# Nanobody substitutions against an HNH nuclease domain-containing protein

Target, an HNH nuclease domain-containing protein from Gammaproteobacteria: MEAAHLVPFAESQDDRPVNGIALTPNLHWAMDNLLIAPGPDHRWHVSPSVDALVPDSRWLCELDRQPLVLPRDPRWQPDRDALAWRLDQLRC

Starting nanobody, numbered sequentially along the chain: EVQLVESGGGVVQPGGSLRLSCVASRITLAGSRGAWYRQTPGNQRDWLATILADGETYYADSVKGRFTVSRDNAKNTVYLQMNSLRPEDTALYYCRDAKYGYWGQGTLVTVSS

Co-folded model of the target and the binder:
Amino acid sequence: MEAAHLVPFAESQDDRPVNGIALTPNLHWAMDNLLIAPGPDHRWHVSPSVDALVPDSRWLCELDRQPLVLPRDPRWQPDRDALAWRLDQLRC
Amino acid sequence: EVQLVESGGGVVQPGGSLRLSCVASRITLAGSRGAWYRQTPGNQRDWLATILADGETYYADSVKGRFTVSRDNAKNTVYLQMNSLRPEDTALYYCRDAKYGYWGQGTLVTVSS
Repeated sequence: MEAAHLVPFAESQDDRPVNGIALTPNLHWAMDNLLIAPGPDHRWHVSPSVDALVPDSRWLCELDRQPLVLPRDPRWQPDRDALAWRLDQLRC
Repeated sequence: EVQLVESGGGVVQPGGSLRLSCVASRITLAGSRGAWYRQTPGNQRDWLATILADGETYYADSVKGRFTVSRDNAKNTVYLQMNSLRPEDTALYYCRDAKYGYWGQGTLVTVSS
């Protein structure tokens, strides 16, 4: 698991845990490439273009609308506005 | 000065409806993200709903199916339609502009018999 920024550090200067989400390397890669995003609903969202952008995209498509794995304590959960920002970046 | 002004709060009976408005000044809400939160005394603000720049909407489980967020870009306004209100919905309701992180002053909703 890797810590990934929701709003990039270079843009926000925000290194707080609530501006982050823990991801496997494959999901981190997918999020950095705007193929997936976590949403303010605490679910994964997958780009509608993923089939055109990624060979063998089934593993990403199956993630769509699945729950995020988050800490149980709300204090350590991602900021809903940071999640919304990340979701807004998703490739059309 | 950027301002967000909530309105439409009031007292309603259980099962009733209210429509809250959030009017922005000095910023344009078109193409922005908006959110609604609520707060009871002694507690943190709870997220209720978000509307994205493209118009997609998302809801907390506690209000899904009862509340609807929308935006009218011509009026620079975000709305929260609240139906099937319950006493536990009594709270101070805030809108937030996610692009700039501003909060409104809040509008009080009281649901009681």

All structures here were computed rather than measured, as was every verdict on whether a substitution helped binding, hurt it or left it alone.

## Round 1

The first substitution was arginine 96 to tyrosine, in the nanobody's CDR3. The arginine lay against the target's Asp81 and formed a salt bridge with it. The variant was a poorer predicted binder than the starting design. It had no reliable placement on the target, perhaps because a bulky, neutral ring fitted badly where a flexible cation had met the carboxylate.

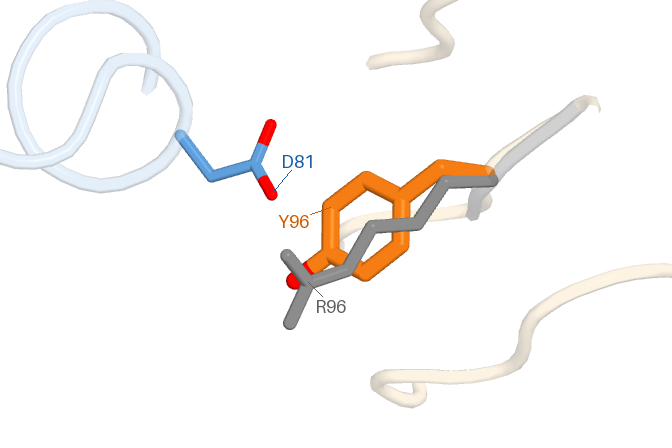
Arginine 96 to tyrosine beside Asp81, with the variant laid onto the earlier pose, the old side chain in gray, the new one in orange and the target in blue. Each close-up shows one of several predicted models, with close polar atoms joined by dashes; the text counts only contacts that most of the models share.

## Round 2

In CDR2, aspartate 54 was changed to proline. The aspartate sat close to the target's Asp88, one negative charge beside another. Predicted binding was essentially unchanged, and the starting design was kept. Proline only grazed Asp88, so removing the repulsion apparently achieved little without a useful contact in its place.

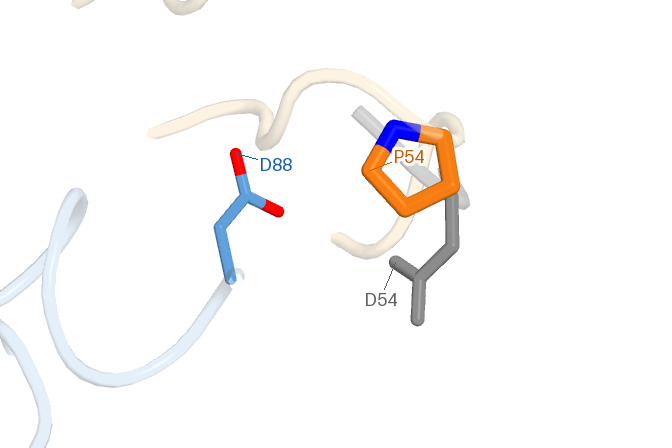
Aspartate 54 to proline, shown with the target's Asp88.

## Round 3

Alanine 35, a CDR1 residue in marginal contact with the target's Asp81, was changed to lysine. The modelled interaction got weaker, and no dependable pose emerged. A cation near an aspartate looks attractive, but there was probably too little room for so long a side chain.

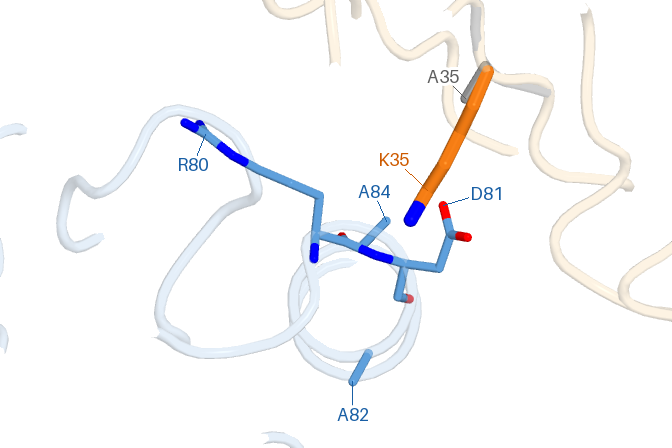
Alanine 35 to lysine, with the variant laid onto the earlier pose near the target's Arg80, Asp81, Ala82 and Ala84.

## Round 4

Next came tyrosine 58 to proline in CDR2. The tyrosine rested against the target's Pro40, Asp41, His45 and Leu87. This variant underperformed in silico and could not be placed with confidence. Losing the broad aromatic surface was the likely cause, and proline may also have distorted the backbone.

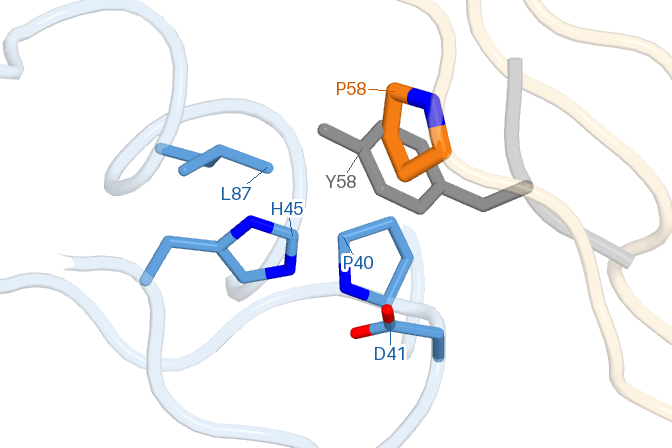
Tyrosine 58 to proline, with the target's Pro40, Asp41, His45 and Leu87.

## Round 5

Alanine 53 in CDR2, whose backbone hydrogen-bonded to the target's Asp88, was changed to glycine. The variant ranked level with the best design so far and was not adopted. Glycine kept only a glancing contact with Asp88, suggesting that neither the methyl group nor that hydrogen bond was decisive.

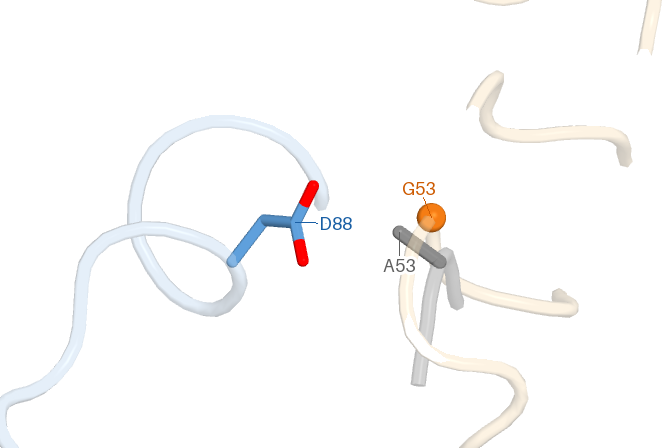
Alanine 53 to glycine, beside the target's Asp88.

## Round 6

The substitution was leucine 52 to serine, also in CDR2. The leucine nestled against Ala84 and Leu87 on a target helix. The change was predicted to impair binding, and the pose became uncertain. A small polar side chain presumably could not cover this nonpolar patch.

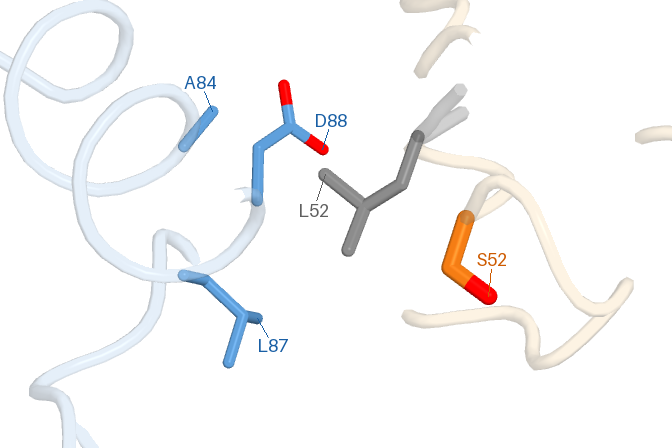
Leucine 52 to serine, with the target's Ala84, Leu87 and Asp88.

## Round 7

This round changed arginine 96 to histidine, again replacing the salt-bridge partner of the target's Asp81. The variant ranked about the same as the best design so far, which stayed in place. The nanobody adopted a different pose, with His96 against the target's Asp88. The salt bridge was therefore not essential to a comparable ranking, although the tie said little about how histidine would suit the original arrangement.

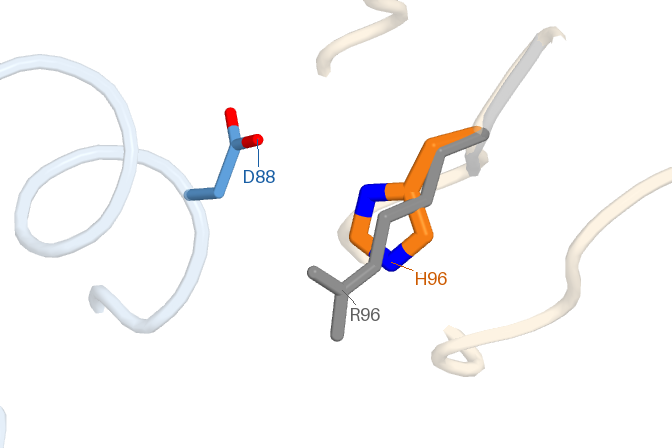
Arginine 96 to histidine near the target's Asp88, with the old binder laid onto the new pose.

## Round 8

In CDR1, arginine 33 was changed to tyrosine. The arginine ran along the target's Ala84, Trp85 and Asp88, making a salt bridge to the last. The result was a poorer predicted binder, with no trustworthy pose. Tyrosine offered nonpolar surface but no charge to pair with Asp88, which probably accounted for the loss.

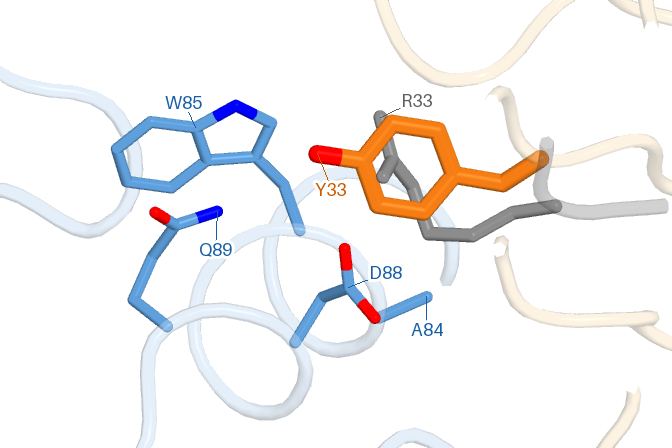
Arginine 33 to tyrosine, with the target's Ala84, Trp85, Asp88 and Gln89.

## Round 9

Alanine 98 in CDR3, which leaned on the target's Asp81, was changed to serine. The modelled interaction held steady, and the alanine was retained. Serine made only faint contact with Asp81, and its hydroxyl appeared to add nothing useful.

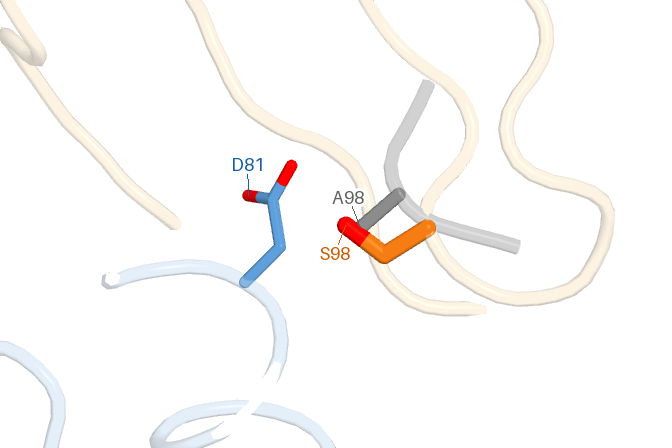
Alanine 98 to serine, beside the target's Asp81.

## Round 10

The next substitution was alanine 35 to serine, at the nanobody position that just brushed the target's Asp81. It performed on a par with the best design so far in silico and was not kept. Serine brushed Asp81 in much the same way. Taken with the lysine result, this suggested a site that tolerated small side chains.

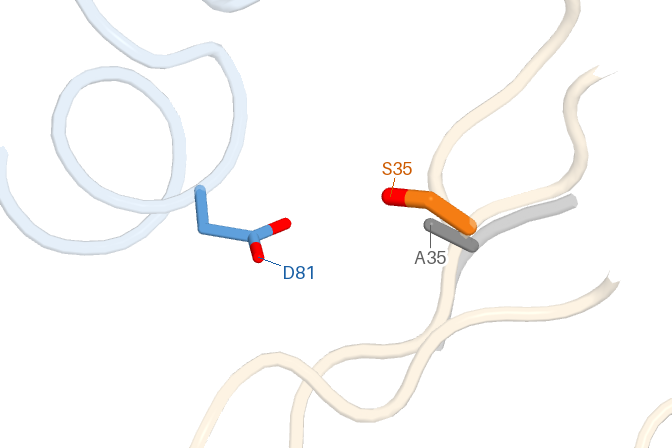
Alanine 35 to serine, with the target's Asp81.

## Round 11

Tyrosine 58 was changed to asparagine, removing the ring that lay across the target's Pro40, Asp41, His45 and Leu87. The variant ranked worse and had no well-defined pose. Asparagine lacks proline's backbone restrictions, so the two results together pointed to the missing ring as the shared problem.

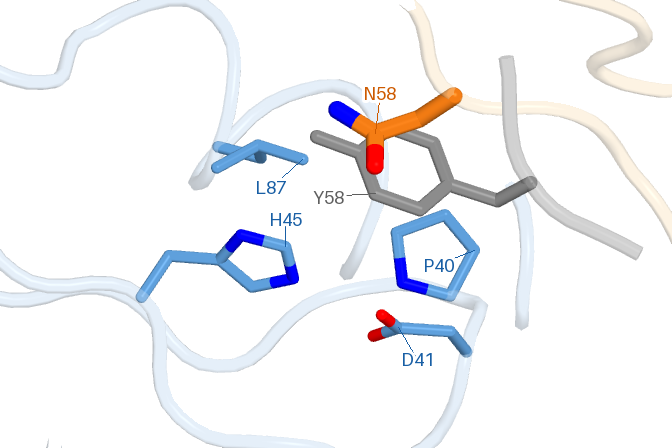
Tyrosine 58 to asparagine, with the target's Pro40, Asp41, His45 and Leu87.

## Round 12

Leucine 52, the nanobody's contact with the target's Ala84 and Leu87, was changed to isoleucine. Predicted binding was preserved but not improved, so leucine stayed. Isoleucine maintained those contacts and also reached Asp88. A hydrophobic side chain of the same size seemed to serve equally well, despite its different branching.

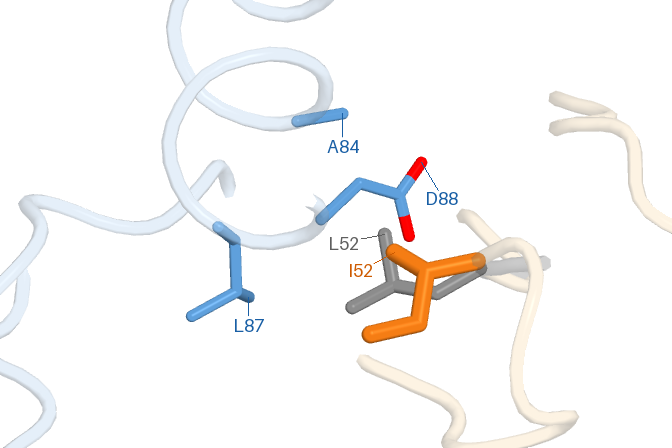
Leucine 52 to isoleucine, with the target's Ala84, Leu87 and Asp88.

## Round 13

Leucine 52 to proline altered the same contact with the target's Ala84 and Leu87. The variant underperformed in silico, and its placement was unreliable. Although largely nonpolar, proline is short and constrains the backbone. Like serine, it probably failed to reach across the patch that leucine and isoleucine covered.

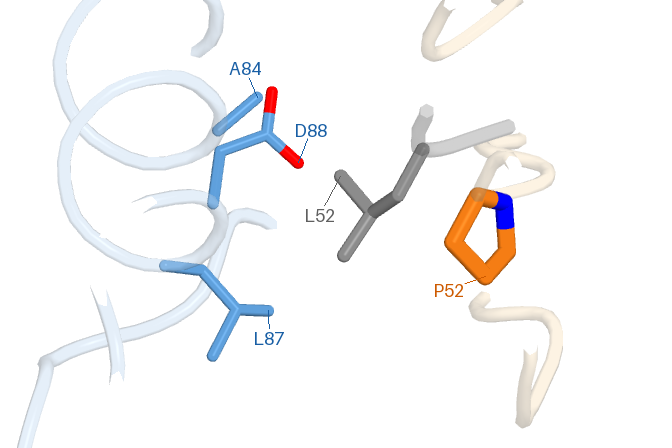
Leucine 52 to proline, with the target's Ala84, Leu87 and Asp88.

## Round 14

In CDR1, glycine 34 was changed to asparagine. The glycine had no consistent contact with the target. The substitution was predicted to improve binding, and this variant became the best design so far.

Asn34 had no lasting contact either, but elsewhere the nanobody's framework Asp61 gained a salt bridge to the target's Arg43. Replacing a flexible glycine may have steadied the backbone next to Arg33 or subtly shifted the nanobody. The contacts did not reveal how the effect arose.

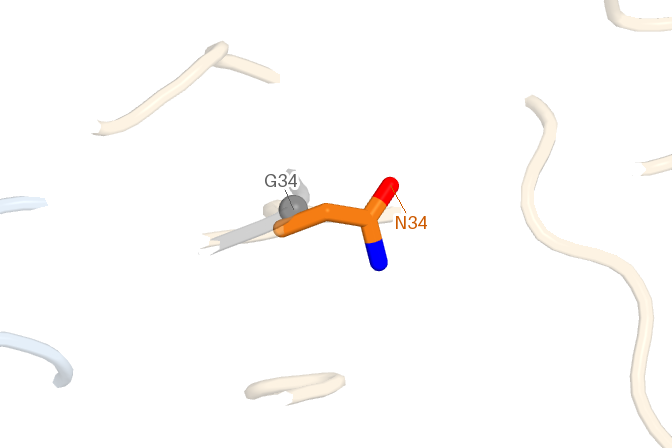
Glycine 34 to asparagine, with no target residue close enough to be drawn.

## Round 15

On the design carrying Asn34, alanine 53 was changed to serine. The alanine had bonded to the target's Asp88 through its backbone. The ranking hardly moved, and the substitution was dropped. Serine also hydrogen-bonded to Asp88, while the nanobody's Lys64 came near the similarly charged Arg43 of the target. Glycine, alanine and serine thus seemed roughly interchangeable at position 53.

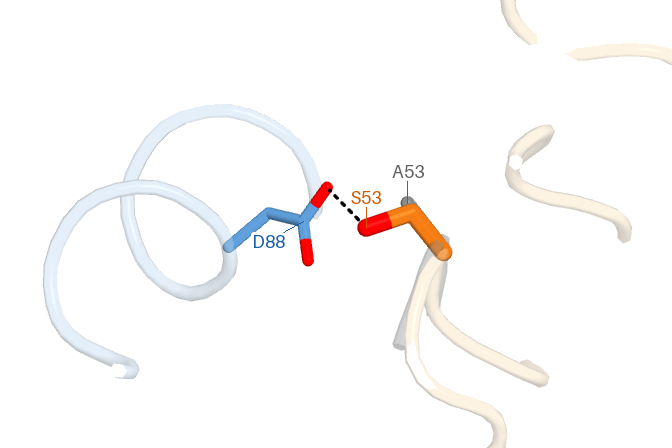
Alanine 53 to serine, beside the target's Asp88.

## Round 16

Arginine 33 to phenylalanine replaced the side chain that lay along the target's Ala84 and Trp85 and paired with Asp88. The modelled interaction got far weaker than that of the Asn34 design, and no credible pose was found. Both aromatic replacements had now lost ground, implying that a ring could not substitute for arginine's charge and flexible reach. Phenylalanine also lacked even a hydroxyl to offer the carboxylate.

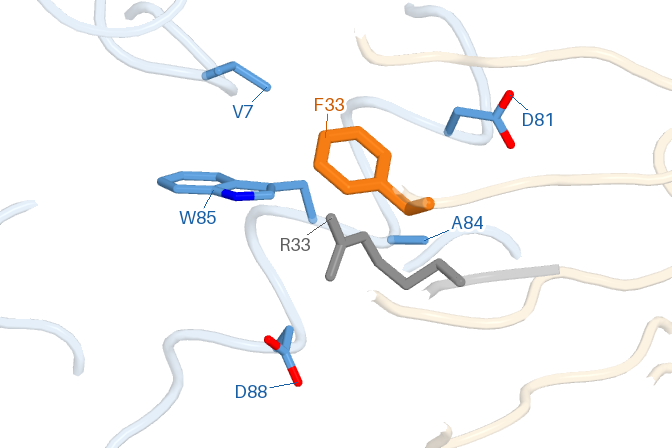
Arginine 33 to phenylalanine, with the target's Val7, Asp81, Ala84, Trp85 and Asp88.

## Round 17

Still on the Asn34 design, aspartate 54 was changed to lysine, reversing the negative charge that sat near the target's Asp88. The variant was a far better predicted binder and became the best design so far.

Lys54 lay against Asp88, hydrogen-bonded to it through the backbone, and made a further hydrogen bond to the backbone of the target's Leu90. The nanobody's Lys64 again approached the target's Arg43, a potentially repulsive pairing that did not prevent the gain. Since proline had removed the negative charge without benefit, the improvement probably came from what lysine added: reach, hydrogen bonding and a positive charge near an acidic surface, although no salt bridge was seen.

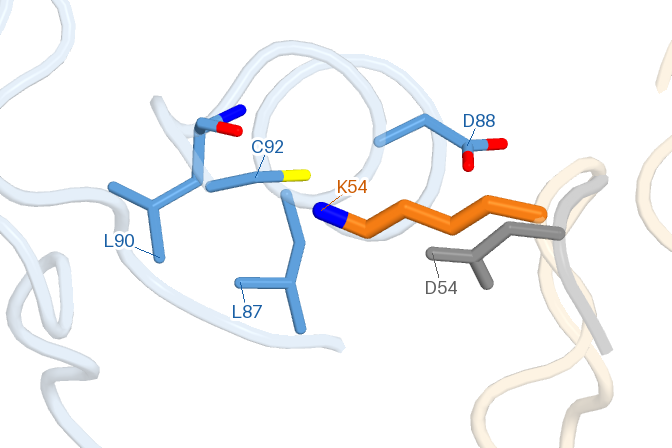
Aspartate 54 to lysine, with the target's Leu87, Asp88, Leu90 and Cys92.

## The final design

The best design overall carried glycine 34 to asparagine and aspartate 54 to lysine. It ranked far better than the start, and its predicted interface was of moderate confidence.

Final sequence: EVQLVESGGGVVQPGGSLRLSCVASRITLAGSRNAWYRQTPGNQRDWLATILAKGETYYADSVKGRFTVSRDNAKNTVYLQMNSLRPEDTALYYCRDAKYGYWGQGTLVTVSS

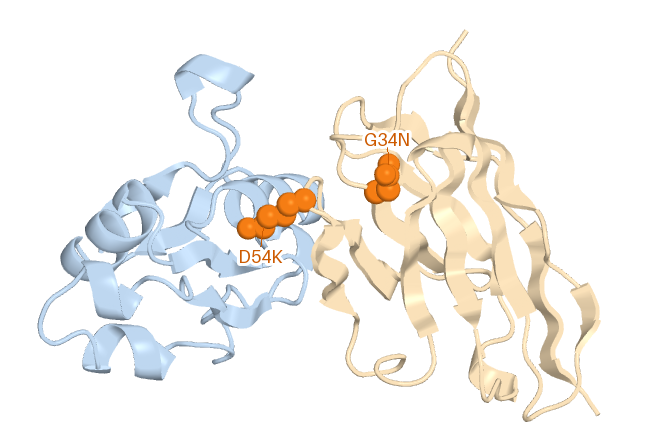
The whole final complex, with the target in pale blue, the binder in pale orange and the side chains that differ from the start as orange spheres.

## What this target wants from a binder

The predictions favor a binder that meets the target helix bearing Asp81, Ala84, Leu87 and Asp88 with positive charges and nonpolar packing. Around Asp88, they favor arginine at nanobody position 33 for the salt bridge and lysine at 54, which also reaches Leu90. Position 52 needs a hydrophobic side chain such as leucine or isoleucine over Ala84 and Leu87. Position 58 prefers its tyrosine, which in the final model lay against the target's His45 and Leu87.

The nanobody's Arg96 suits the target's Asp81, although histidine ranked similarly in another pose. Asparagine is favored over glycine at 34, apparently for indirect reasons, and small residues suffice at 35, 53 and 98. The nanobody's Trp47 and Thr50 contacted the target around Pro40, and its Asp61 paired with Arg43, but none of these was varied.

The predictions argue against aromatic rings at 33, tyrosine at 96, lysine at 35, serine or proline at 52, and proline or asparagine at 58. At 54, they favor going beyond removal of the negative charge to a long, positive side chain that makes contacts of its own.